Scientist: How does a binder grip a surface that mixes acidic side chains, polar loops and only scattered hydrophobic groups? That is the problem posed by this response regulator receiver domain-containing protein from Algoriphagus.

The target sequence is: MLEVTCFLIDDDLDDRESFEIGLKKVPIPIKYSSAQNGLEALDFLSSLNDKPQFIFLDLNMPILSGKECLPQIRQLAGYEKVPVIIYSTSSYKADIEDCQRLGATHFFTKAHSIKTLTETLTQLLSGEKLPFVLNSTNQ

The starting minibinder, of 80 residues, is: SAFEALLAAYQNLPRDDAKTAYYTSDGILKDIRRNIRILELSGIDKALQKRFEELSFQTHDAYSMYQRMYEEEKARAAAQ

Co-folded model of the target and the binder:
């Protein structure tokens, strides 16, 4: 496979822009797309023949929250095992536990810098074995 | 300056209103991340970038505390 396909679900324009900038610095060929809410995301994901290899999902979104969106992604045919990484400002223990139970693959608290974002994405997208929580407090 | 404004916003988070403090601190964190991005990409002022990074950690600690408080308030209300 020549490109790693990544899909971001996040309602915040600045956070989507930072994510794209950080992702483009990863030294791996990447195909990137995004949605600004959960309903738009579900429509897009349900229409794809070639599923994204990584989905990044914000929790605090209007209309359909990340915790509401995650189980619906898991109900889509072919998405049972697609990695879904929660990408959220939250580092709250109950959020982490809930998302793990709902089928998230990792929990990634939003980094304060592009450098930290890119380093974490590089590890993840290169296939490194990483813990469930991609570290939030050591940003 | 943007830094002084965000520091003041952080210092003025309402201690007695967890819901407002939670959402306000979230907004402050978004603004801090944007400022760090701008400084990081430009490379012009590493000292200011470090000050924003320090404020980011302080603000995130407050955000986490107010998130917990707000979630606990909601849980108590739902149990009644």
């Amino acid at each position: 496979m020549l490109e790693v396909t990544c899909f971001l679900i996040d309602d915040d324009l600045d956070d989507r822009e930072s994510f794209e900038i950080g992702l483009k610095k990863v030294p791996i060929p990447i195909k990137y797309s995004s949605a600004q809410n959960g309903l738009e995301a579900l429509d897009f994901l349900s229409s794809l023949n070639d599923k994204p290899q990584f989905i990044f999902l914000d929790l605090n979104m209007p209309i359909l929250s990340g915790k509401e969106c995650l189980p619906q992604i898991r109900q889509l045919a072919g998405y049972e095992k697609v990695p879904v990484i929660i990408y959220s400002t939250s580092s709250y223990k109950a959020d982490i536990e809930d998302c793990q139970r709902l089928g998230a693959t990792h929990f990634f608290t939003k980094a304060h810098s592009i450098k930290t974002l890119t380093e974490t994405l590089t590890q993840l997208l290169s296939g490194e074995k990483l813990p469930f929580v991609l570290n939030s407090t050591n940003q | 300056s943007a830094f002084e404004a965000l520091l003041a916003a952080y210092q003025n988070l309402p201690r007695d209103d967890a819901k407002t403090a939670y959402y306000t601190s979230d907004g402050i964190l978004k603004d801090i991340r944007r400022n760090i991005r701008i400084l990081e990409l430009s490379g012009i002022d590493k000292a200011l970038q470090k000050r924003f990074e320090e404020l980011s950690f302080q603000t995130h600690d407050a955000y986490s505390m107010y998130q917990r408080m707000y979630e606990e308030e909601k849980a108590r209300a739902a149990a009644q």

Colleague: Every structure and binding outcome here is a computational prediction, not a measurement. The binder's second helix faces target Asp12, Asp14, Asp15 and Glu17, while its third lies along the loops bearing target Thr89, Tyr92 and His112. Each step mutates the best design so far, the reference, which is replaced only by something better.

Scientist: What happens with D26T+Q67M?

Colleague: Binder Asp26 grazes target Asn60 and Thr89; Gln67 hydrogen-bonds to target Ser90 and Asp95 and rests against Tyr92. The pair is predicted to destabilize the complex severely, leaving no reliable pose. Methionine cannot replace those hydrogen bonds, though either mutation could be responsible.

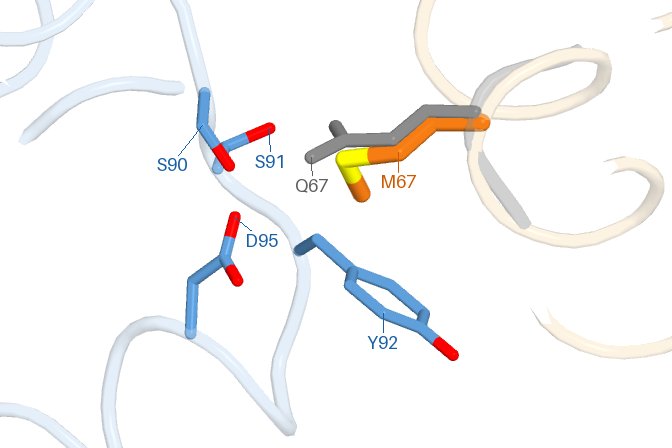
Q67M overlaid on the earlier pose, with the old side chain gray, the new one orange, and target Ser90, Ser91, Tyr92 and Asp95 blue. Throughout, dashed lines are the polar contacts of just the one model drawn; a bond that most other predictions lack is treated as absent in the text.

Scientist: And R33L+E53H?

Colleague: Binder Arg33 forms a salt bridge with target Asp15 and lies against Lys110; Glu53 brushes target Ser113. The modelled interaction gets much weaker, and the binder's placement becomes uncertain. Losing the salt bridge is a plausible cause, but it isn't isolated.

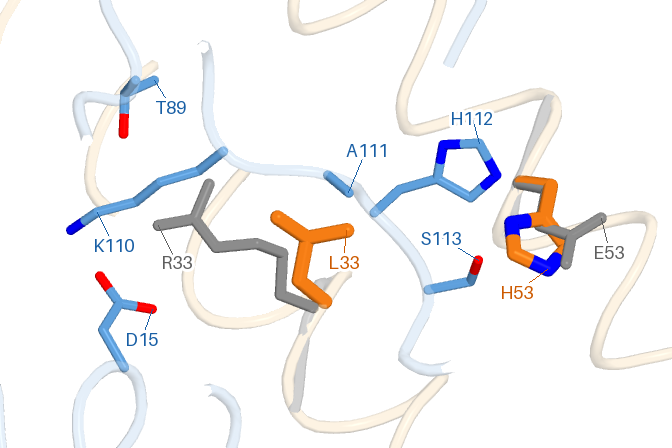
R33L+E53H overlaid on the earlier pose, with target Asp15, Thr89, Lys110, His112 and Ser113.

Scientist: What about the charge reversal R68E?

Colleague: Binder Arg68 leans on target Tyr92. The predicted effect is positive, making this the reference. Glu68 keeps that contact, and binder Phe57 gains one with target Asn138. A negative charge may better suit the binder's neighboring side chains or its helix; the contacts alone don't settle it.

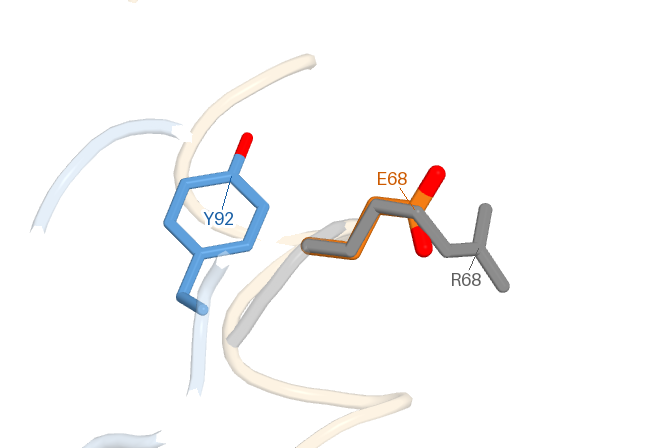
R68E beside target Tyr92.

Scientist: How does E53R+S56I fare?

Colleague: Binder Glu53 skims target Ser113, and Ser56 hydrogen-bonds to target His112. This variant underperforms badly in silico, with no dependable pose. Beta-branched isoleucine may fit poorly here, or the reversed charge may interfere.

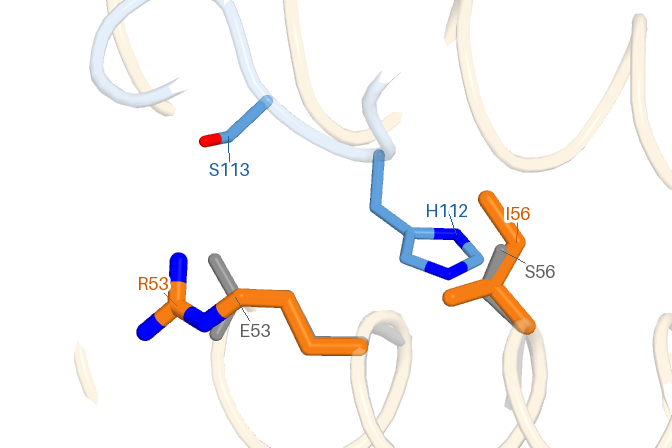
E53R+S56I overlaid on the earlier pose, with target His112 and Ser113.

Scientist: And S56T alone, at the serine bonded to target His112?

Colleague: The modelled interaction gets weaker. Thr56 touches the histidine without the hydrogen bond, and binder Phe57 loses target Gln139. Branching next to the backbone may be awkward at this helical position.

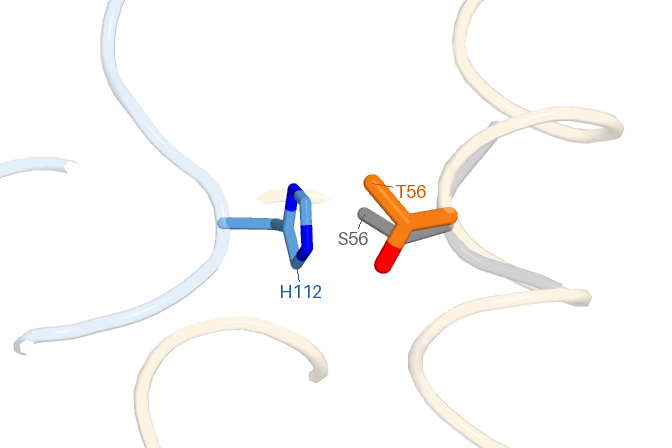
S56T beside target His112.

Scientist: What does S56Y+F57H do?

Colleague: Both original residues contact target His112, and Phe57 also reaches target Asn138 and Gln139. The pair is predicted to stabilize the complex and is carried forward. Tyr56 lies against target His112, His57 has no consistent partner, and binder Asp26 gains a hydrogen bond to target Asn60. Aromatic packing may compensate for serine's hydrogen bond, although the credit can't be divided.

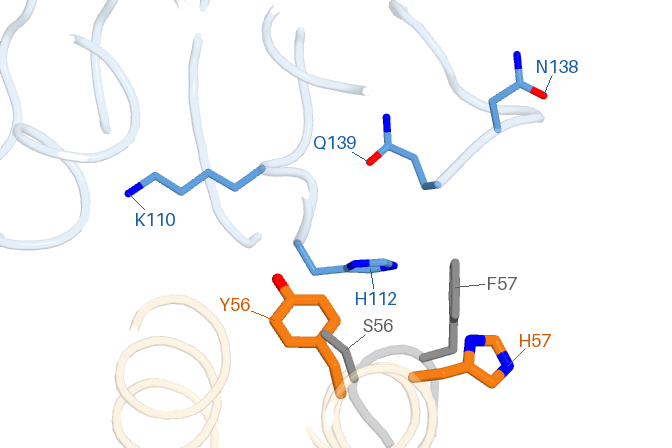
S56Y+F57H with target Lys110, His112, Asn138 and Gln139.

Scientist: And Y56T+E68W?

Colleague: Binder Tyr56 sits against target His112, and Glu68 against target Tyr92. The predicted effect is strongly negative, and no trustworthy pose emerges. That fits threonine's earlier showing, though bulky tryptophan may contribute.

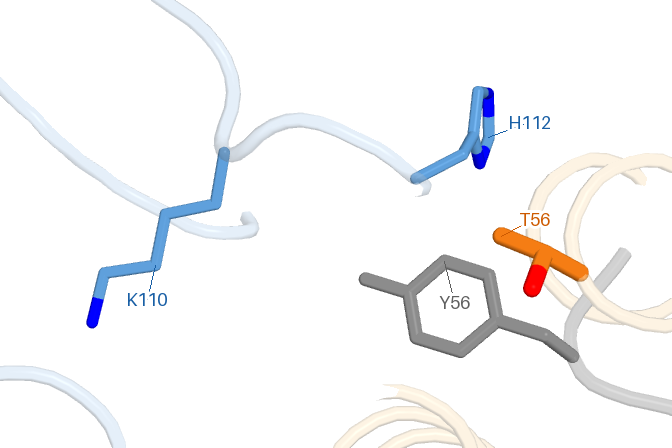
Y56T with target Lys110 and His112.

Scientist: What of D16G+I32L?

Colleague: Neither binder Asp16, in a loop, nor Ile32, in the second helix, holds onto the target. The modelled interaction is essentially unchanged, so the reference stays. The replacements find no partners either. Elsewhere, a hydrogen bond gained with target His112 may offset binder Arg37's lost salt bridge to target Asp14.

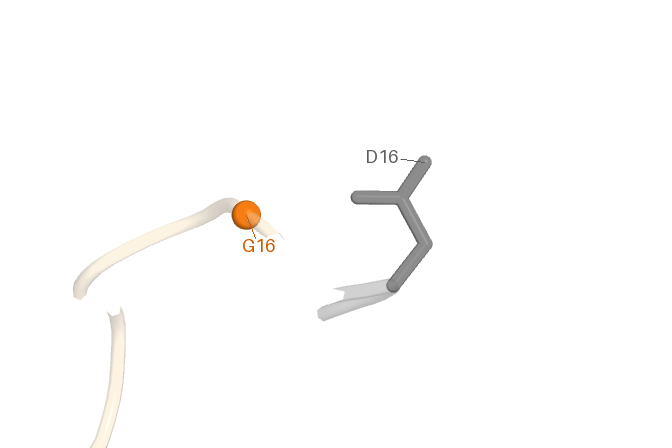
D16G, with the old binder overlaid on the new pose and no target residue nearby.

Scientist: How about Q67N+E71R?

Colleague: Binder Gln67 bonds to target Ser90 and Asp95, and both original residues touch target Tyr92. The predicted effect is about neutral, and neither mutation is kept. Asn67 preserves the hydrogen bonds, suggesting a shorter amide can serve. Arg71 forms salt bridges with target Asp95 and Asp98 but approaches target Lys67, whose repulsion may cancel the gain.

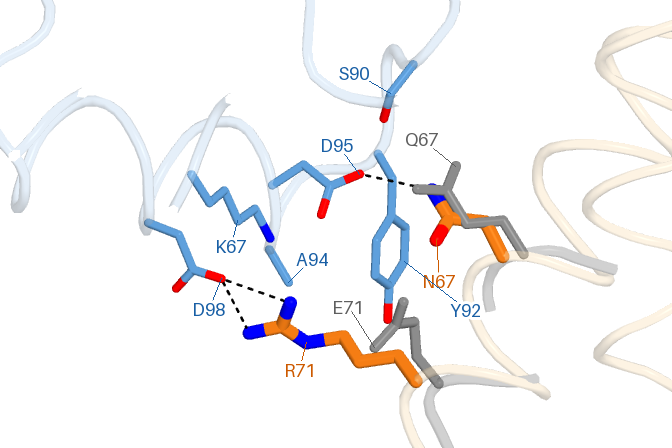
Q67N+E71R with target Lys67, Ser90, Tyr92, Ala94, Asp95 and Asp98.

Scientist: And Y22M+E71L?

Colleague: Binder Tyr22 just reaches target Asn60, while Glu71 rests on target Tyr92. This step underperforms in silico. Leu71 retains its contact, Met22 has no steady one, and binder Arg33 and Arg37 lose polar links to target Thr89 and Asp14, respectively. Those indirect losses may explain it.

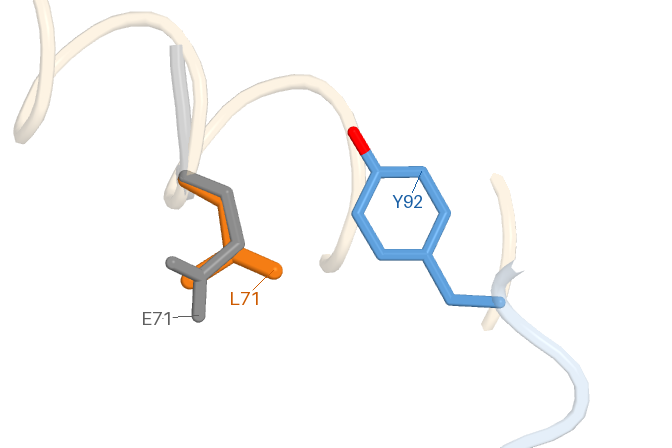
E71L beside target Tyr92.

Scientist: What follows from K46P+Q58L?

Colleague: Binder Lys46 and Gln58, in the third helix, lack lasting target contacts. The variant roughly ties in silico and isn't adopted. Neither replacement engages the target, and proline is probably tolerated because it lies near the helix's start.

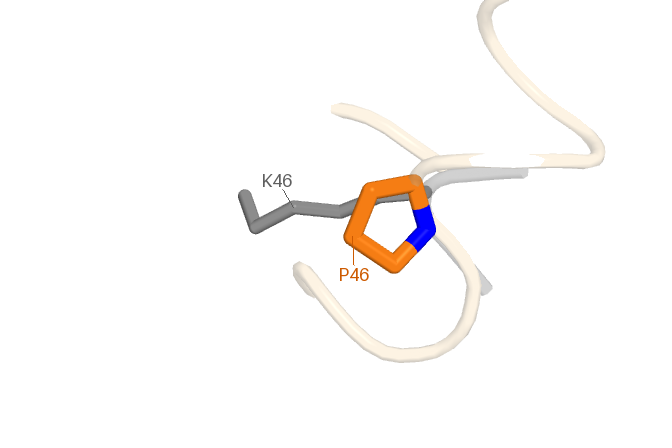
K46P, with no target residue close enough to show.

Scientist: And E53A+H60Y?

Colleague: Binder Glu53 now touches target His112, and His60 hydrogen-bonds to the backbone of target Thr89. This pair outperforms the reference in silico and replaces it. Ala53 makes little contact. Tyr60 keeps the backbone bond, adds bonds to target Ser91, and nestles against target Thr89 and Asn138. Binder Lys30 gains a salt bridge to target Asp12, and His57 a hydrogen bond to target His112. Tyrosine's longer reach is the likely benefit, though alanine could contribute.

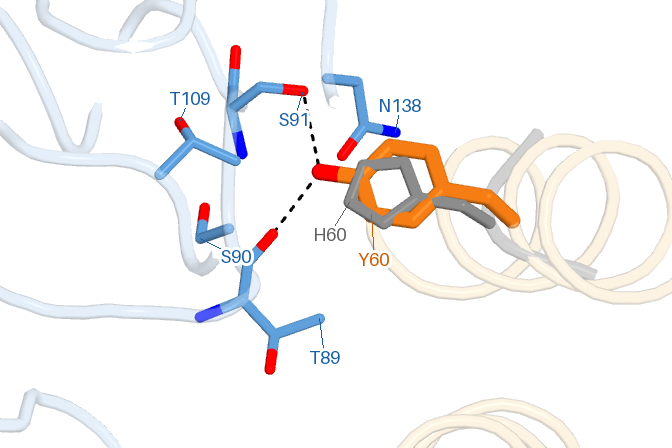
H60Y with target Thr89, Ser90, Ser91, Thr109 and Asn138.

Scientist: What happens with Y60L+Y63Q?

Colleague: Binder Tyr60 makes that network, and Tyr63 covers target Thr89 and Ser90. The modelled interaction gets far weaker. Leu60 touches only target Thr109, and Gln63 hardly reaches the loop. Losing both rings and the hydrogen bonds probably loosens the hold there.

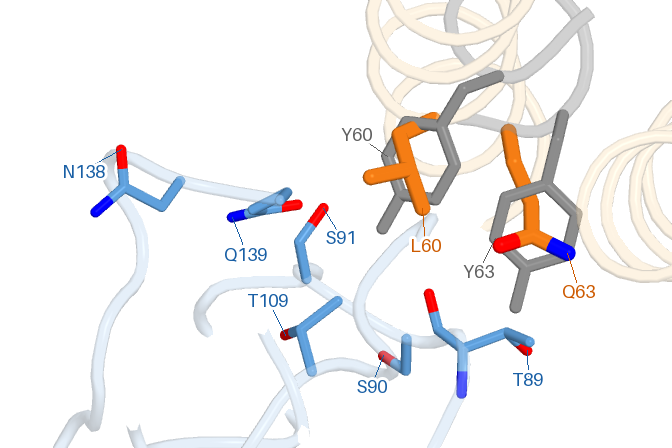
Y60L+Y63Q with target Thr89, Ser90, Ser91, Thr109, Asn138 and Gln139.

Scientist: And Y56F+Q67D?

Colleague: Binder Tyr56 meets target His112; Gln67 bonds to target Ser90 and Asp95. Together the mutations are predicted to destabilize the complex greatly, with no credible pose. Phenylalanine preserves the ring, so suspicion falls on repulsion between Asp67 and target Asp95, without proof.

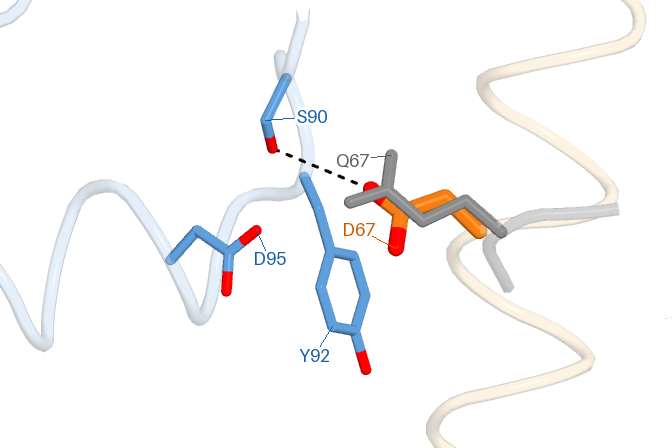
Q67D with target Ser90, Tyr92 and Asp95.

Scientist: What does L41E do?

Colleague: Binder Leu41 makes a hydrophobic contact with target Ile21. Here the predicted effect is negative. Glu41 instead forms a salt bridge with target Lys25, while binder Arg37, His57 and Tyr60 each lose an interaction. An ion pair competing with water may be a poor trade for nonpolar packing.

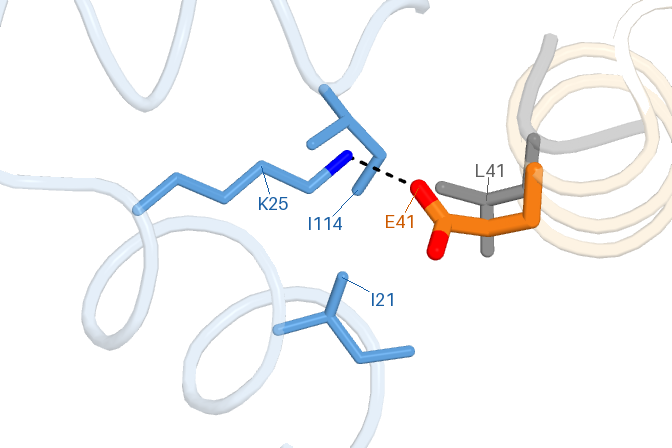
L41E with target Ile21, Lys25 and Ile114.

Scientist: How does Y23Q+Q67L fare?

Colleague: Binder Tyr23 grazes target Asn60, and Gln67 links target Ser90 and Asp95. In silico the variant underperforms heavily and cannot be placed reliably. Leucine, like methionine and aspartate, lacks the amide that asparagine retains. That suggests the amide matters, although every mutation at this position has a companion.

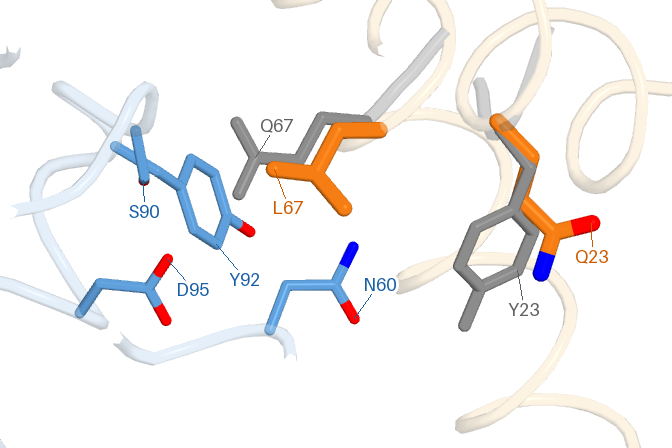
Y23Q+Q67L overlaid on the earlier pose, with target Asn60, Ser90, Tyr92 and Asp95.

Scientist: And R37N?

Colleague: Binder Arg37 forms salt bridges with target Asp14 and Glu17, hydrogen-bonds to target Ser18 and the Asp14 backbone, and touches target Ile114. The mutation is predicted to destabilize the complex. Asn37 retains only target Ser18 and Ile114, presumably lacking the length and charge to engage the acids.

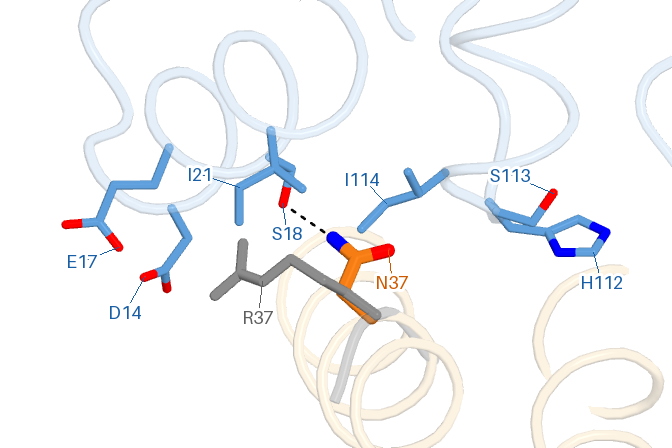
R37N with target Asp14, Glu17, Ser18, Ile21 and Ile114.

Scientist: What about Y22F?

Colleague: Binder Tyr22 has only a glancing contact with target Asn60. Without its hydroxyl, the modelled interaction gets weaker. Phe22 has no stable partner, and binder Lys30 and His57 lose their polar links to target Asp12 and His112, although binder Asp26 gains one to target Asn60. The local contacts don't readily explain this.

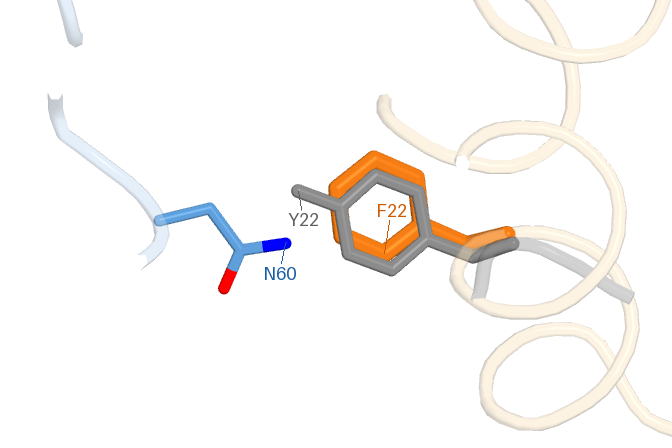
Y22F beside target Asn60.

Scientist: Which design comes out best overall?

Colleague: The one carrying E53A+S56Y+F57H+H60Y+R68E. It far outperforms the start in silico, and its interface is confidently predicted.

Its sequence is: SAFEALLAAYQNLPRDDAKTAYYTSDGILKDIRRNIRILELSGIDKALQKRFAELYHQTYDAYSMYQEMYEEEKARAAAQ

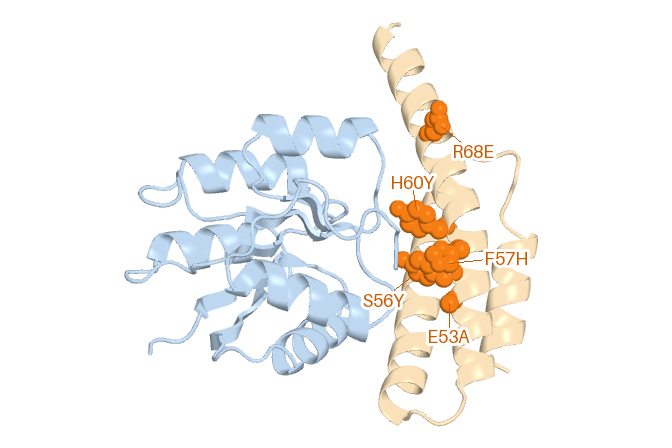
The whole final complex, with the target pale blue, the binder pale orange and side chains that differ from the start as orange spheres.

Scientist: So what does this target want from a binder?

Colleague: On the binder's second helix, the predictions favor long, positive side chains facing the target's acidic patch: Lys30, Arg33, Arg34 and Arg37, the last with the most direct support. Beside them, Glu40 accepts backbone hydrogen bonds from target Ile114 and Lys115, and nonpolar Leu41 covers target Ile21.

On the third helix, they favor aromatic and polar groups: Tyr56 and His57 at target His112, Tyr60 and Tyr63 along the target's Thr89 to Ser91 loop, and a neutral amide at position 67 for target Ser90 and Asp95. Glutamate is preferred to arginine at binder position 68, beside target Tyr92.

They argue against beta-branched residues at binder position 56 and hydrophobic or acidic ones at 67, though that evidence comes mostly from paired mutations. They also discourage removing binder Tyr22's hydroxyl or trading Leu41's packing for a salt bridge.